Engineer: This site on an anti-sigma factor antagonist, from an unclassified bacterium, mixes greasy helical surface with polar and charged groups. How does a minibinder cover the first without stranding the second away from water?

The target, possibly one domain of the protein, is: MEFKLEERSQGDVVVLDVRGNLDVQSAPTLKVRLDSLVNFGHQKIVLNLSDVGFIDSTGVGSLIYAQKIINPIKGGLRIIGITPRNLNVFSVMNLTDVFSIMKTEEAAVGSFHRDDSTVH

The starting binder is: VSERERERRERRARFLFERIIELLDPILRFLSSGDGTRESERRIGELIEEAERAIKAFLEFDA

Here is the predicted structure of the unmutated complex.
Amino acid sequence: MEFKLEERSQGDVVVLDVRGNLDVQSAPTLKVRLDSLVNFGHQKIVLNLSDVGFIDSTGVGSLIYAQKIINPIKGGLRIIGITPRNLNVFSVMNLTDVFSIMKTEEAAVGSFHRDDSTVH
Amino acid sequence: VSERERERRERRARFLFERIIELLDPILRFLSSGDGTRESERRIGELIEEAERAIKAFLEFDA
Repeated sequence: MEFKLEERSQGDVVVLDVRGNLDVQSAPTLKVRLDSLVNFGHQKIVLNLSDVGFIDSTGVGSLIYAQKIINPIKGGLRIIGITPRNLNVFSVMNLTDVFSIMKTEEAAVGSFHRDDSTVH
Repeated sequence: VSERERERRERRARFLFERIIELLDPILRFLSSGDGTRESERRIGELIEEAERAIKAFLEFDA
């Protein structure tokens, strides 16, 4: 299966559907897409990993990069759909505290709108 | 900030990121291999701790 990124909008939230393996061959494609989204001013990004099978070190690195470049004060990164196997990898590496991992797209999108305060 | 300082910050960020990848590779290979020797487990635990520090440094680095 070819690596694919499909972009969807839910209001001011971008949902990026990732399909295939996230590895040394595909991670640059994800990085370029994320750079583009941030450069165009997107601040609320959901990565849907439900169709991602294998994730290698470069793949994990690309997710850490995403966490770095998406400003959590103005929005942030949410991850959904991570498989039990990939979640276990994150847990062993103590990465579950690094990422905002959520169960559903609805929860992830809603998480950007739970605070009634407009301090930002 | 000057162009020279911006370039220096970018080089430091790239160094930290590349270090993270170097640390993650053996950890993920170990997790996928199922090798459970006592020495391997001790070595991987040390790498995980080092990777955690590098990741936190990278995420906290203001570039």

Analyst: Every structure here is computed, and every effect comes from a model's assessment of the predicted interface, not from measurement. The binder uses two helices. The first lies along target S57, V60, G61, Y65, V92 and M93, while the second reaches target I64, Q67, K68 and N94. Each mutant is compared with the parent sequence, meaning the best design so far.

Engineer: In what direction, if any, does L31Y move binding?

Analyst: In neither, by the prediction, so the parent stays. Binder L31, on the first helix, rests against target V92. Tyrosine does the same, its larger ring finding no new partner.

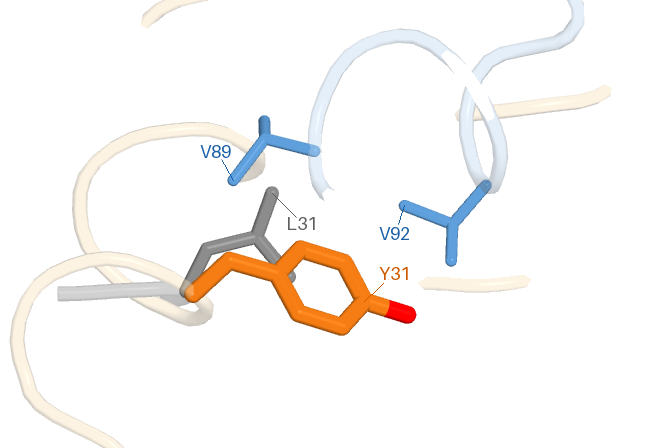
L31Y near target V89 and V92, with the old side chain gray, the new one orange and target residues blue. Dashes in these pictures mark polar contacts in a single prediction; the text follows the consensus of the predictions, so the two can differ.

Engineer: Does F17Y/F30I strengthen the binder's hold?

Analyst: Yes, predicted binding strengthens, and this becomes the parent sequence. Binder F17 lies over target G61 and Y65. Tyrosine keeps both, reaches target K31 and hydrogen-bonds to the backbone of target S62. Binder position 30 has no lasting contact either way. The added hydroxyl is a plausible cause, but neither substitution is isolated.

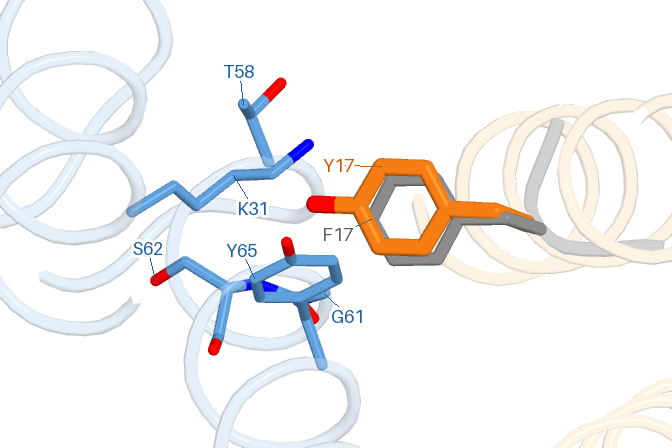
F17Y with target K31, T58, G61, S62 and Y65.

Engineer: Does Y17K/F58Y bind more tightly or more loosely than the parent?

Analyst: Far more loosely in the prediction, with no reliable pose, so it is dropped. In the parent, binder F58 meets target I64, Y65 and K68. Lysine at 17 removes a ring and may put positive charge near target K31, though this pair alone cannot assign blame.

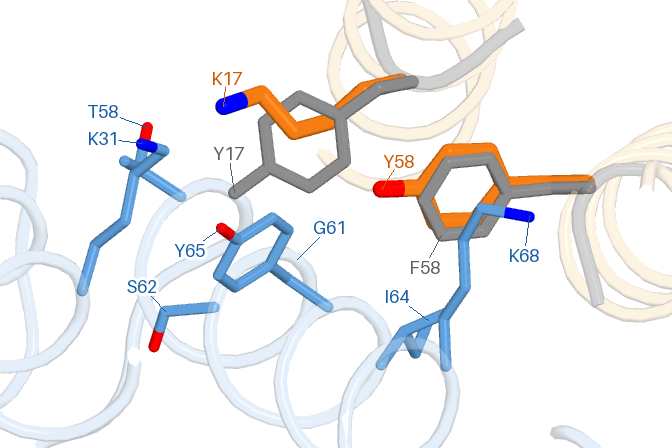
Y17K and F58Y with target K31, T58, G61, S62, I64, Y65 and K68.

Engineer: Which way does Y17D move binding?

Analyst: Steeply downward, the model predicts, and the parent stays. Aspartate loses tyrosine's contacts, while binder L16 and I21 settle against target G61, suggesting a shifted helix. A short, charged side chain probably suits this patch poorly, since it is costly to strip of water.

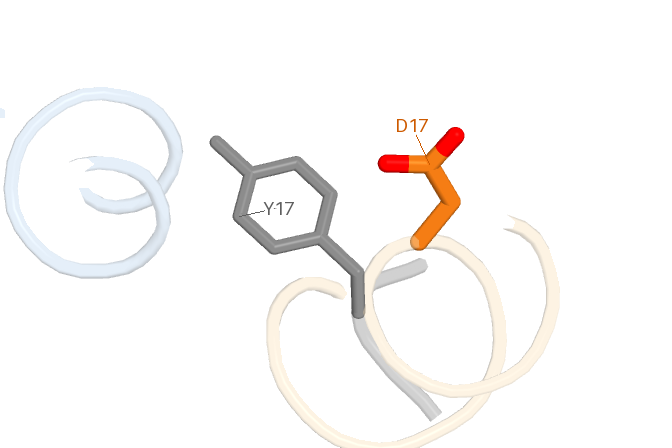
Y17D, with the old binder laid onto the new pose and no target residue close enough to draw.

Engineer: Does D25Y/L59P strengthen the hold?

Analyst: No, predicted binding is far weaker, with no convincing pose, and both are discarded. Binder D25 hydrogen-bonds to target S57 in the parent, and binder L59 leans on target Q67 and K68. A bulky ring could crowd the serine, and proline could disrupt the second helix. Either might suffice.

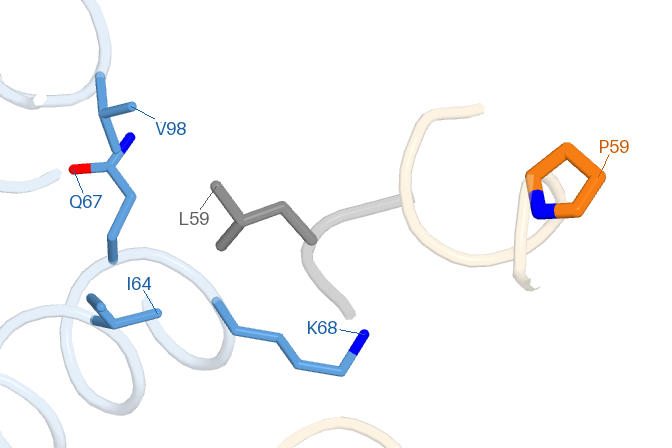
L59P laid onto the earlier design's pose, with target I64, Q67, K68 and V98.

Engineer: Is L28I/A63L tighter or looser?

Analyst: Neither; it is expected to bind about as well, and the parent stands. Isoleucine at 28 keeps leucine's contacts with target D56, S57 and M93, so the spot seems to accept either shape. The binder's terminal residue 63 stays out of steady contact.

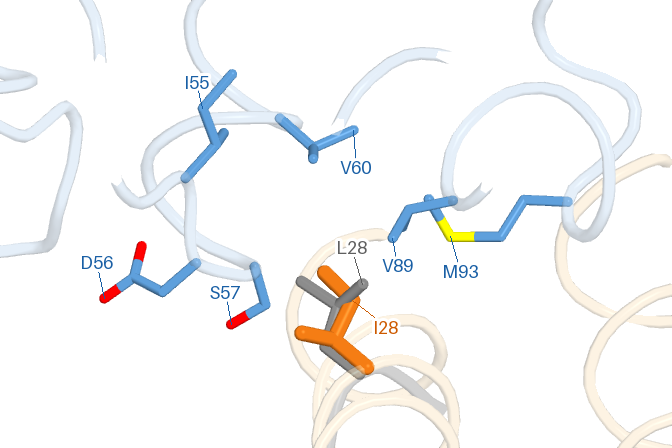
L28I with target I55, D56, S57, V60, V89 and M93.

Engineer: In what direction does F58Y alone move binding?

Analyst: Upward in the prediction, and it joins the parent sequence. Like phenylalanine, tyrosine covers target I64 and K68 and hydrogen-bonds through its backbone to that lysine, although contact with target Y65 lapses. The contacts don't explain the gain. The result does point to Y17K as the trouble in the earlier pair.

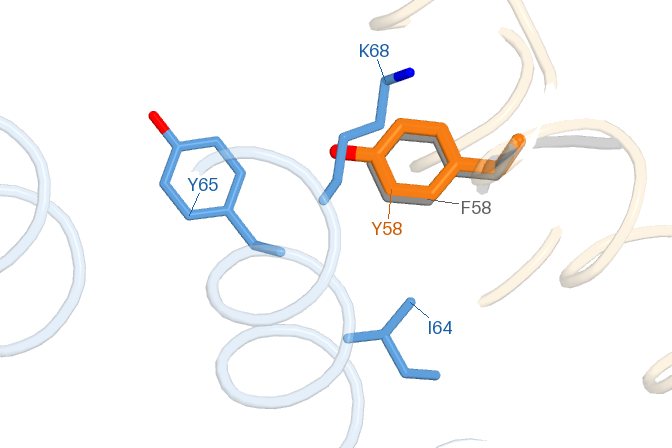
F58Y with target I64, Y65 and K68.

Engineer: Does L59A/F61V strengthen the hold?

Analyst: No, predicted binding stays roughly where it is, and the pair is not kept. Alanine at 59 gives up target Q67 and only grazes target K68, while binder I21 picks up target S57 and T58. Binder position 61, in the tail, bonds to target K68 through its backbone, which valine supplies as well as phenylalanine.

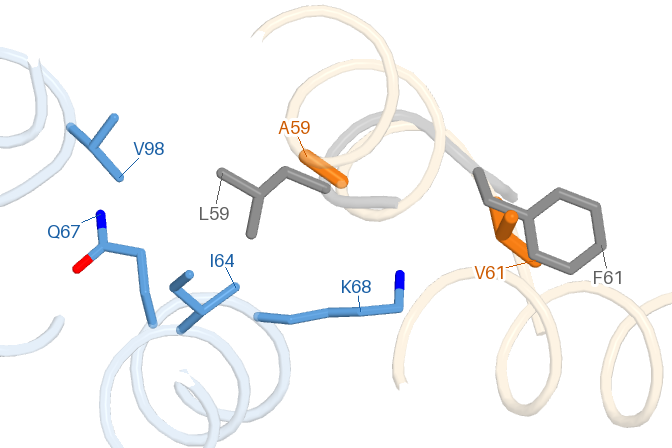
L59A and F61V with target I64, Q67, K68 and V98.

Engineer: Is L24V/F61V tighter or looser than the parent?

Analyst: Tighter, by the prediction, and both are carried forward. Valine at 24 keeps leucine's contacts with target S57 and V60 and adds target M93, while V61 preserves the backbone bond. Binder I21 gains target S57 as binder D25 loses its hydrogen bond there. Valine may let the first helix seat better, but L24V is not tested alone.

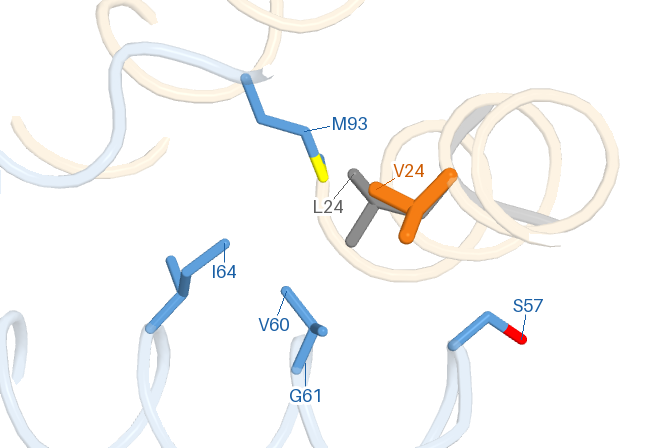
L24V with target S57, V60, G61, I64 and M93.

Engineer: Which way does E52T move binding?

Analyst: It stays put in the prediction, as does the parent. Binder E52, on the second helix, hydrogen-bonds to target N94, whereas the shorter threonine only brushes target M93 and N94. That bond seems to be worth little, perhaps because water can replace it.

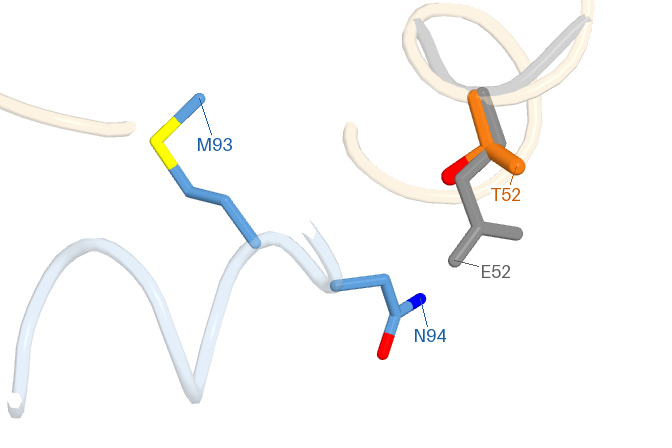
E52T with target M93 and N94.

Engineer: Does Y17S/I48V strengthen the hold?

Analyst: No, modelled binding is about level, so neither is adopted. Serine gives up Y17's contact with target G61 and its hydrogen bond, which in this parent goes to target K31. Valine at 48 keeps target M93 but loses target V92. The ring at 17 is thus dispensable here, hinting that aspartate and lysine suffer from more than its absence, possibly their charge.

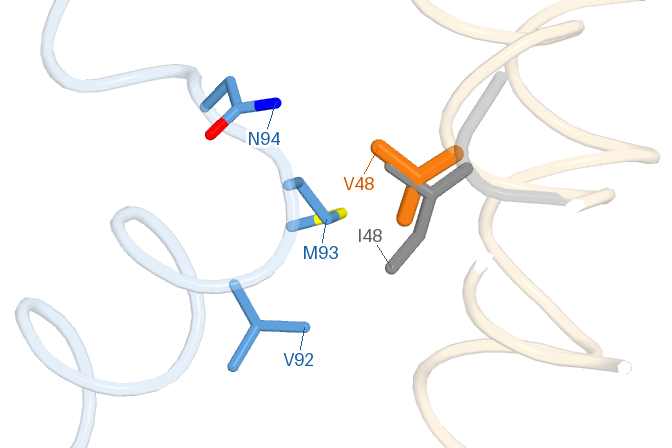
I48V with target V92, M93 and N94.

Engineer: Is I21M/Y58G tighter or looser?

Analyst: Much looser, the model predicts, with no dependable pose, and it is set aside. Glycine removes the ring covering target I64 and K68 and tends to destabilize helices. Methionine puts a longer chain where binder I21 meets target S57. The two effects cannot be separated here.

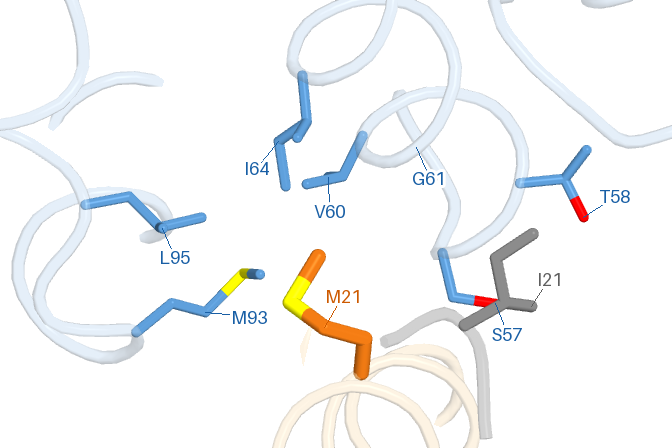
I21M with target S57, T58, V60, G61, I64, M93 and L95.

Engineer: In what direction does L31Y/L59T move binding?

Analyst: Downward in the prediction, so the parent remains. Tyrosine at 31 adds target V89 to V92, but threonine at 59 only skims target I64, Q67 and K68, and binder V61 loses its backbone bond. L31Y is neutral on the starting design, so suspicion falls on threonine. Since alanine is tolerated at 59, threonine's poorer fit to a helix is a likelier cause than size.

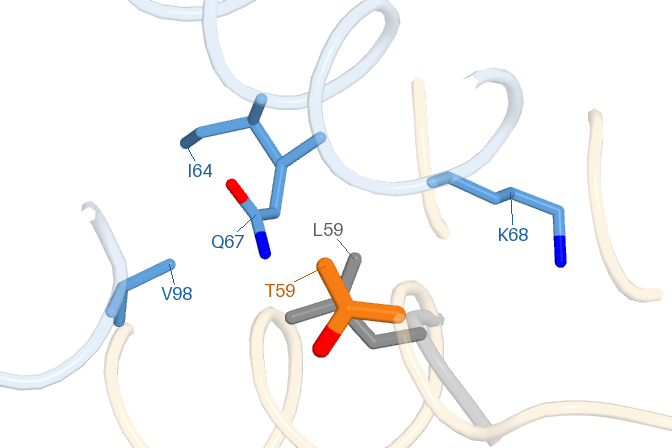
L59T with target I64, Q67, K68 and V98.

Engineer: Does Y17N/D25N strengthen the hold?

Analyst: No, predicted binding weakens greatly, no trustworthy pose emerges, and the parent stays. Asparagine replaces both the ring on target G61 and the aspartate that now just grazes target S57. The contacts don't explain so large a loss, given that serine passes at 17. Binder D25's charge may matter, or two asparagines may weaken the helix.

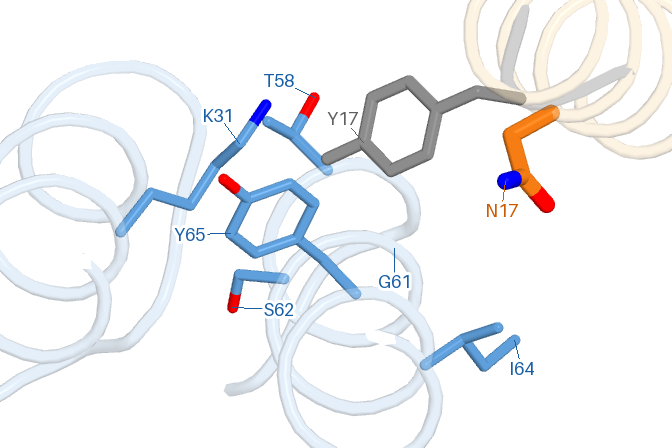
Y17N laid onto the earlier design's pose, with target K31, T58, G61, S62, I64 and Y65.

Engineer: Is I20L/D25R tighter or looser?

Analyst: Far looser in the prediction, without a settled pose, and it is dropped. Leucine reshapes the side chain touching target I64, while arginine brings length and the opposite charge beside target S57. Every replacement of binder D25 so far accompanies a collapse, though always with a second substitution.

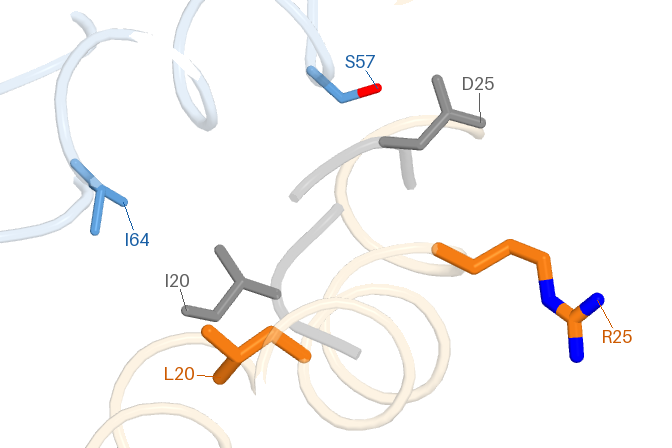
I20L and D25R laid onto the earlier design's pose, with target S57 and I64.

Engineer: Which way does I21M/L59Q move binding?

Analyst: Downward, as modelled, and neither is kept. Methionine adds target T58 to S57. Glutamine retains leucine's neighbors and hydrogen-bonds to the backbone of target I64 and K68, but binder Y58 loses its own backbone bond to that lysine. The new bonds may not repay the cost of shedding water. A pose survives with I21M here, which suggests Y58G drives much of the earlier collapse.

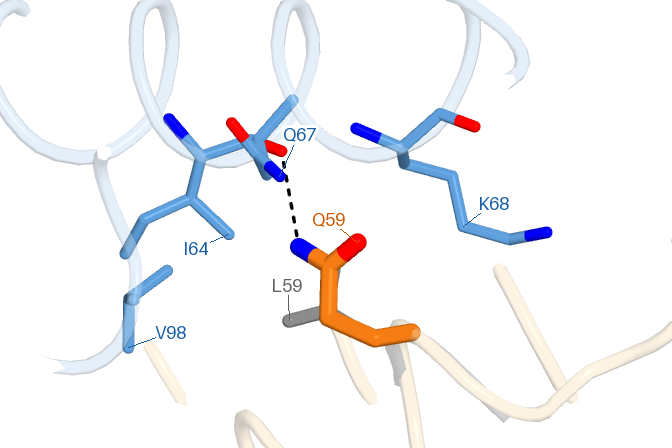
L59Q with target I64, Q67, K68 and V98.

Engineer: Does I21H strengthen the hold?

Analyst: No, predicted binding is far weaker, with no credible pose, so isoleucine stays. Binder I21 sits against target S57, and this substitution alone is enough to upset the complex. A rigid, polar ring probably fits badly where the helices approach closely.

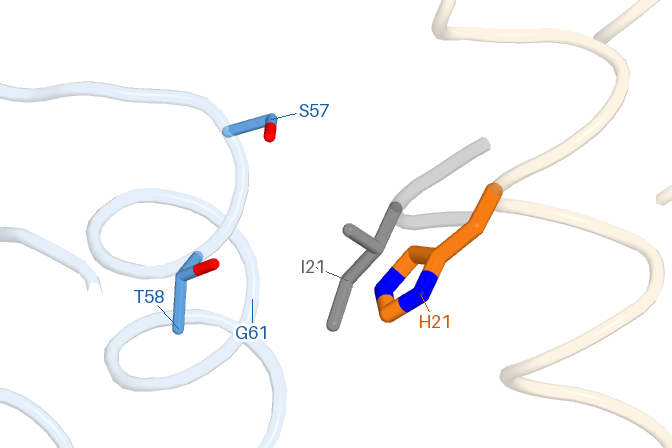
I21H laid onto the earlier design's pose, with target S57, T58 and G61.

Engineer: Is V24I tighter or looser?

Analyst: Neither; predicted binding is about equal, and valine stays. Isoleucine touches the same target S57, V60 and M93, while binder I20 slips off target I64. Both residues branch next to the backbone, and the extra carbon brings no evident benefit.

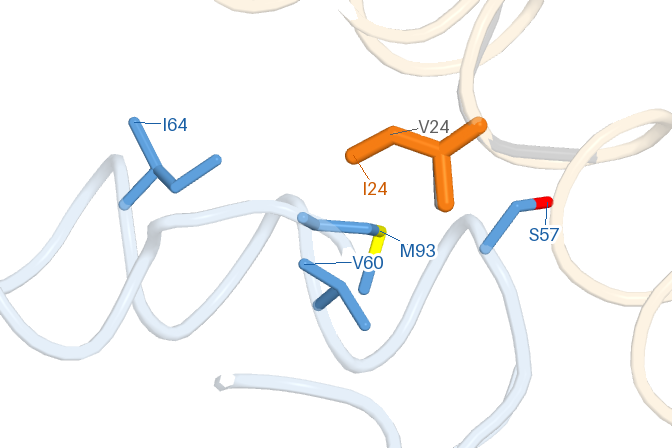
V24I with target S57, V60, I64 and M93.

Engineer: Which design comes out best overall?

Analyst: The one carrying F17Y/L24V/F30I/F58Y/F61V, which has a confidently modelled interface and is predicted to bind far better than the start.

Its sequence is: VSERERERRERRARFLYERIIELVDPILRILSSGDGTRESERRIGELIEEAERAIKAYLEVDA

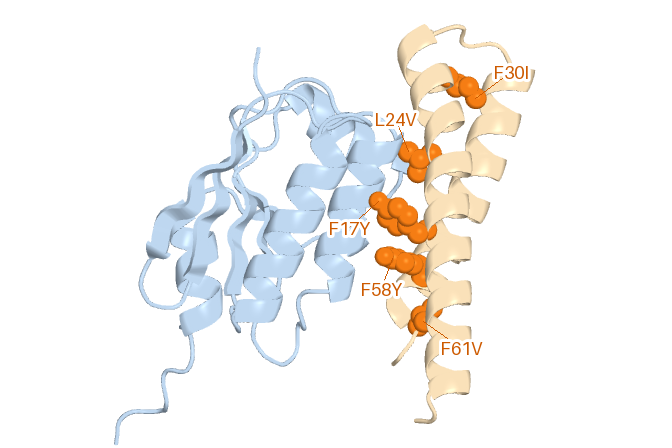
The final complex, with the target pale blue, the binder pale orange and side chains that differ from the start as orange spheres.

Engineer: So what does this target want from a binder?

Analyst: The predictions favor a core of aliphatic side chains: isoleucine at binder 21 against target S57, valine or isoleucine at 24 against target V60 and M93, and leucine or isoleucine at 28 beside target D56. Binder I27, L31 and I48 cover target V92 and M93, and binder I20 and I55 flank target I64.

At one end, they favor tyrosine at binder 58 over target I64 and K68, with backbone bonds from binder 58 and 61 to that lysine. Leucine suits binder 59, though alanine passes. Tyrosine suits binder 17, though serine passes, and the hydrogen bond from binder E52 looks optional.

They argue against charge at binder 17 and histidine at 21. On evidence from paired substitutions only, they also discourage replacing binder D25, glycine at 58, and proline, threonine or glutamine at 59.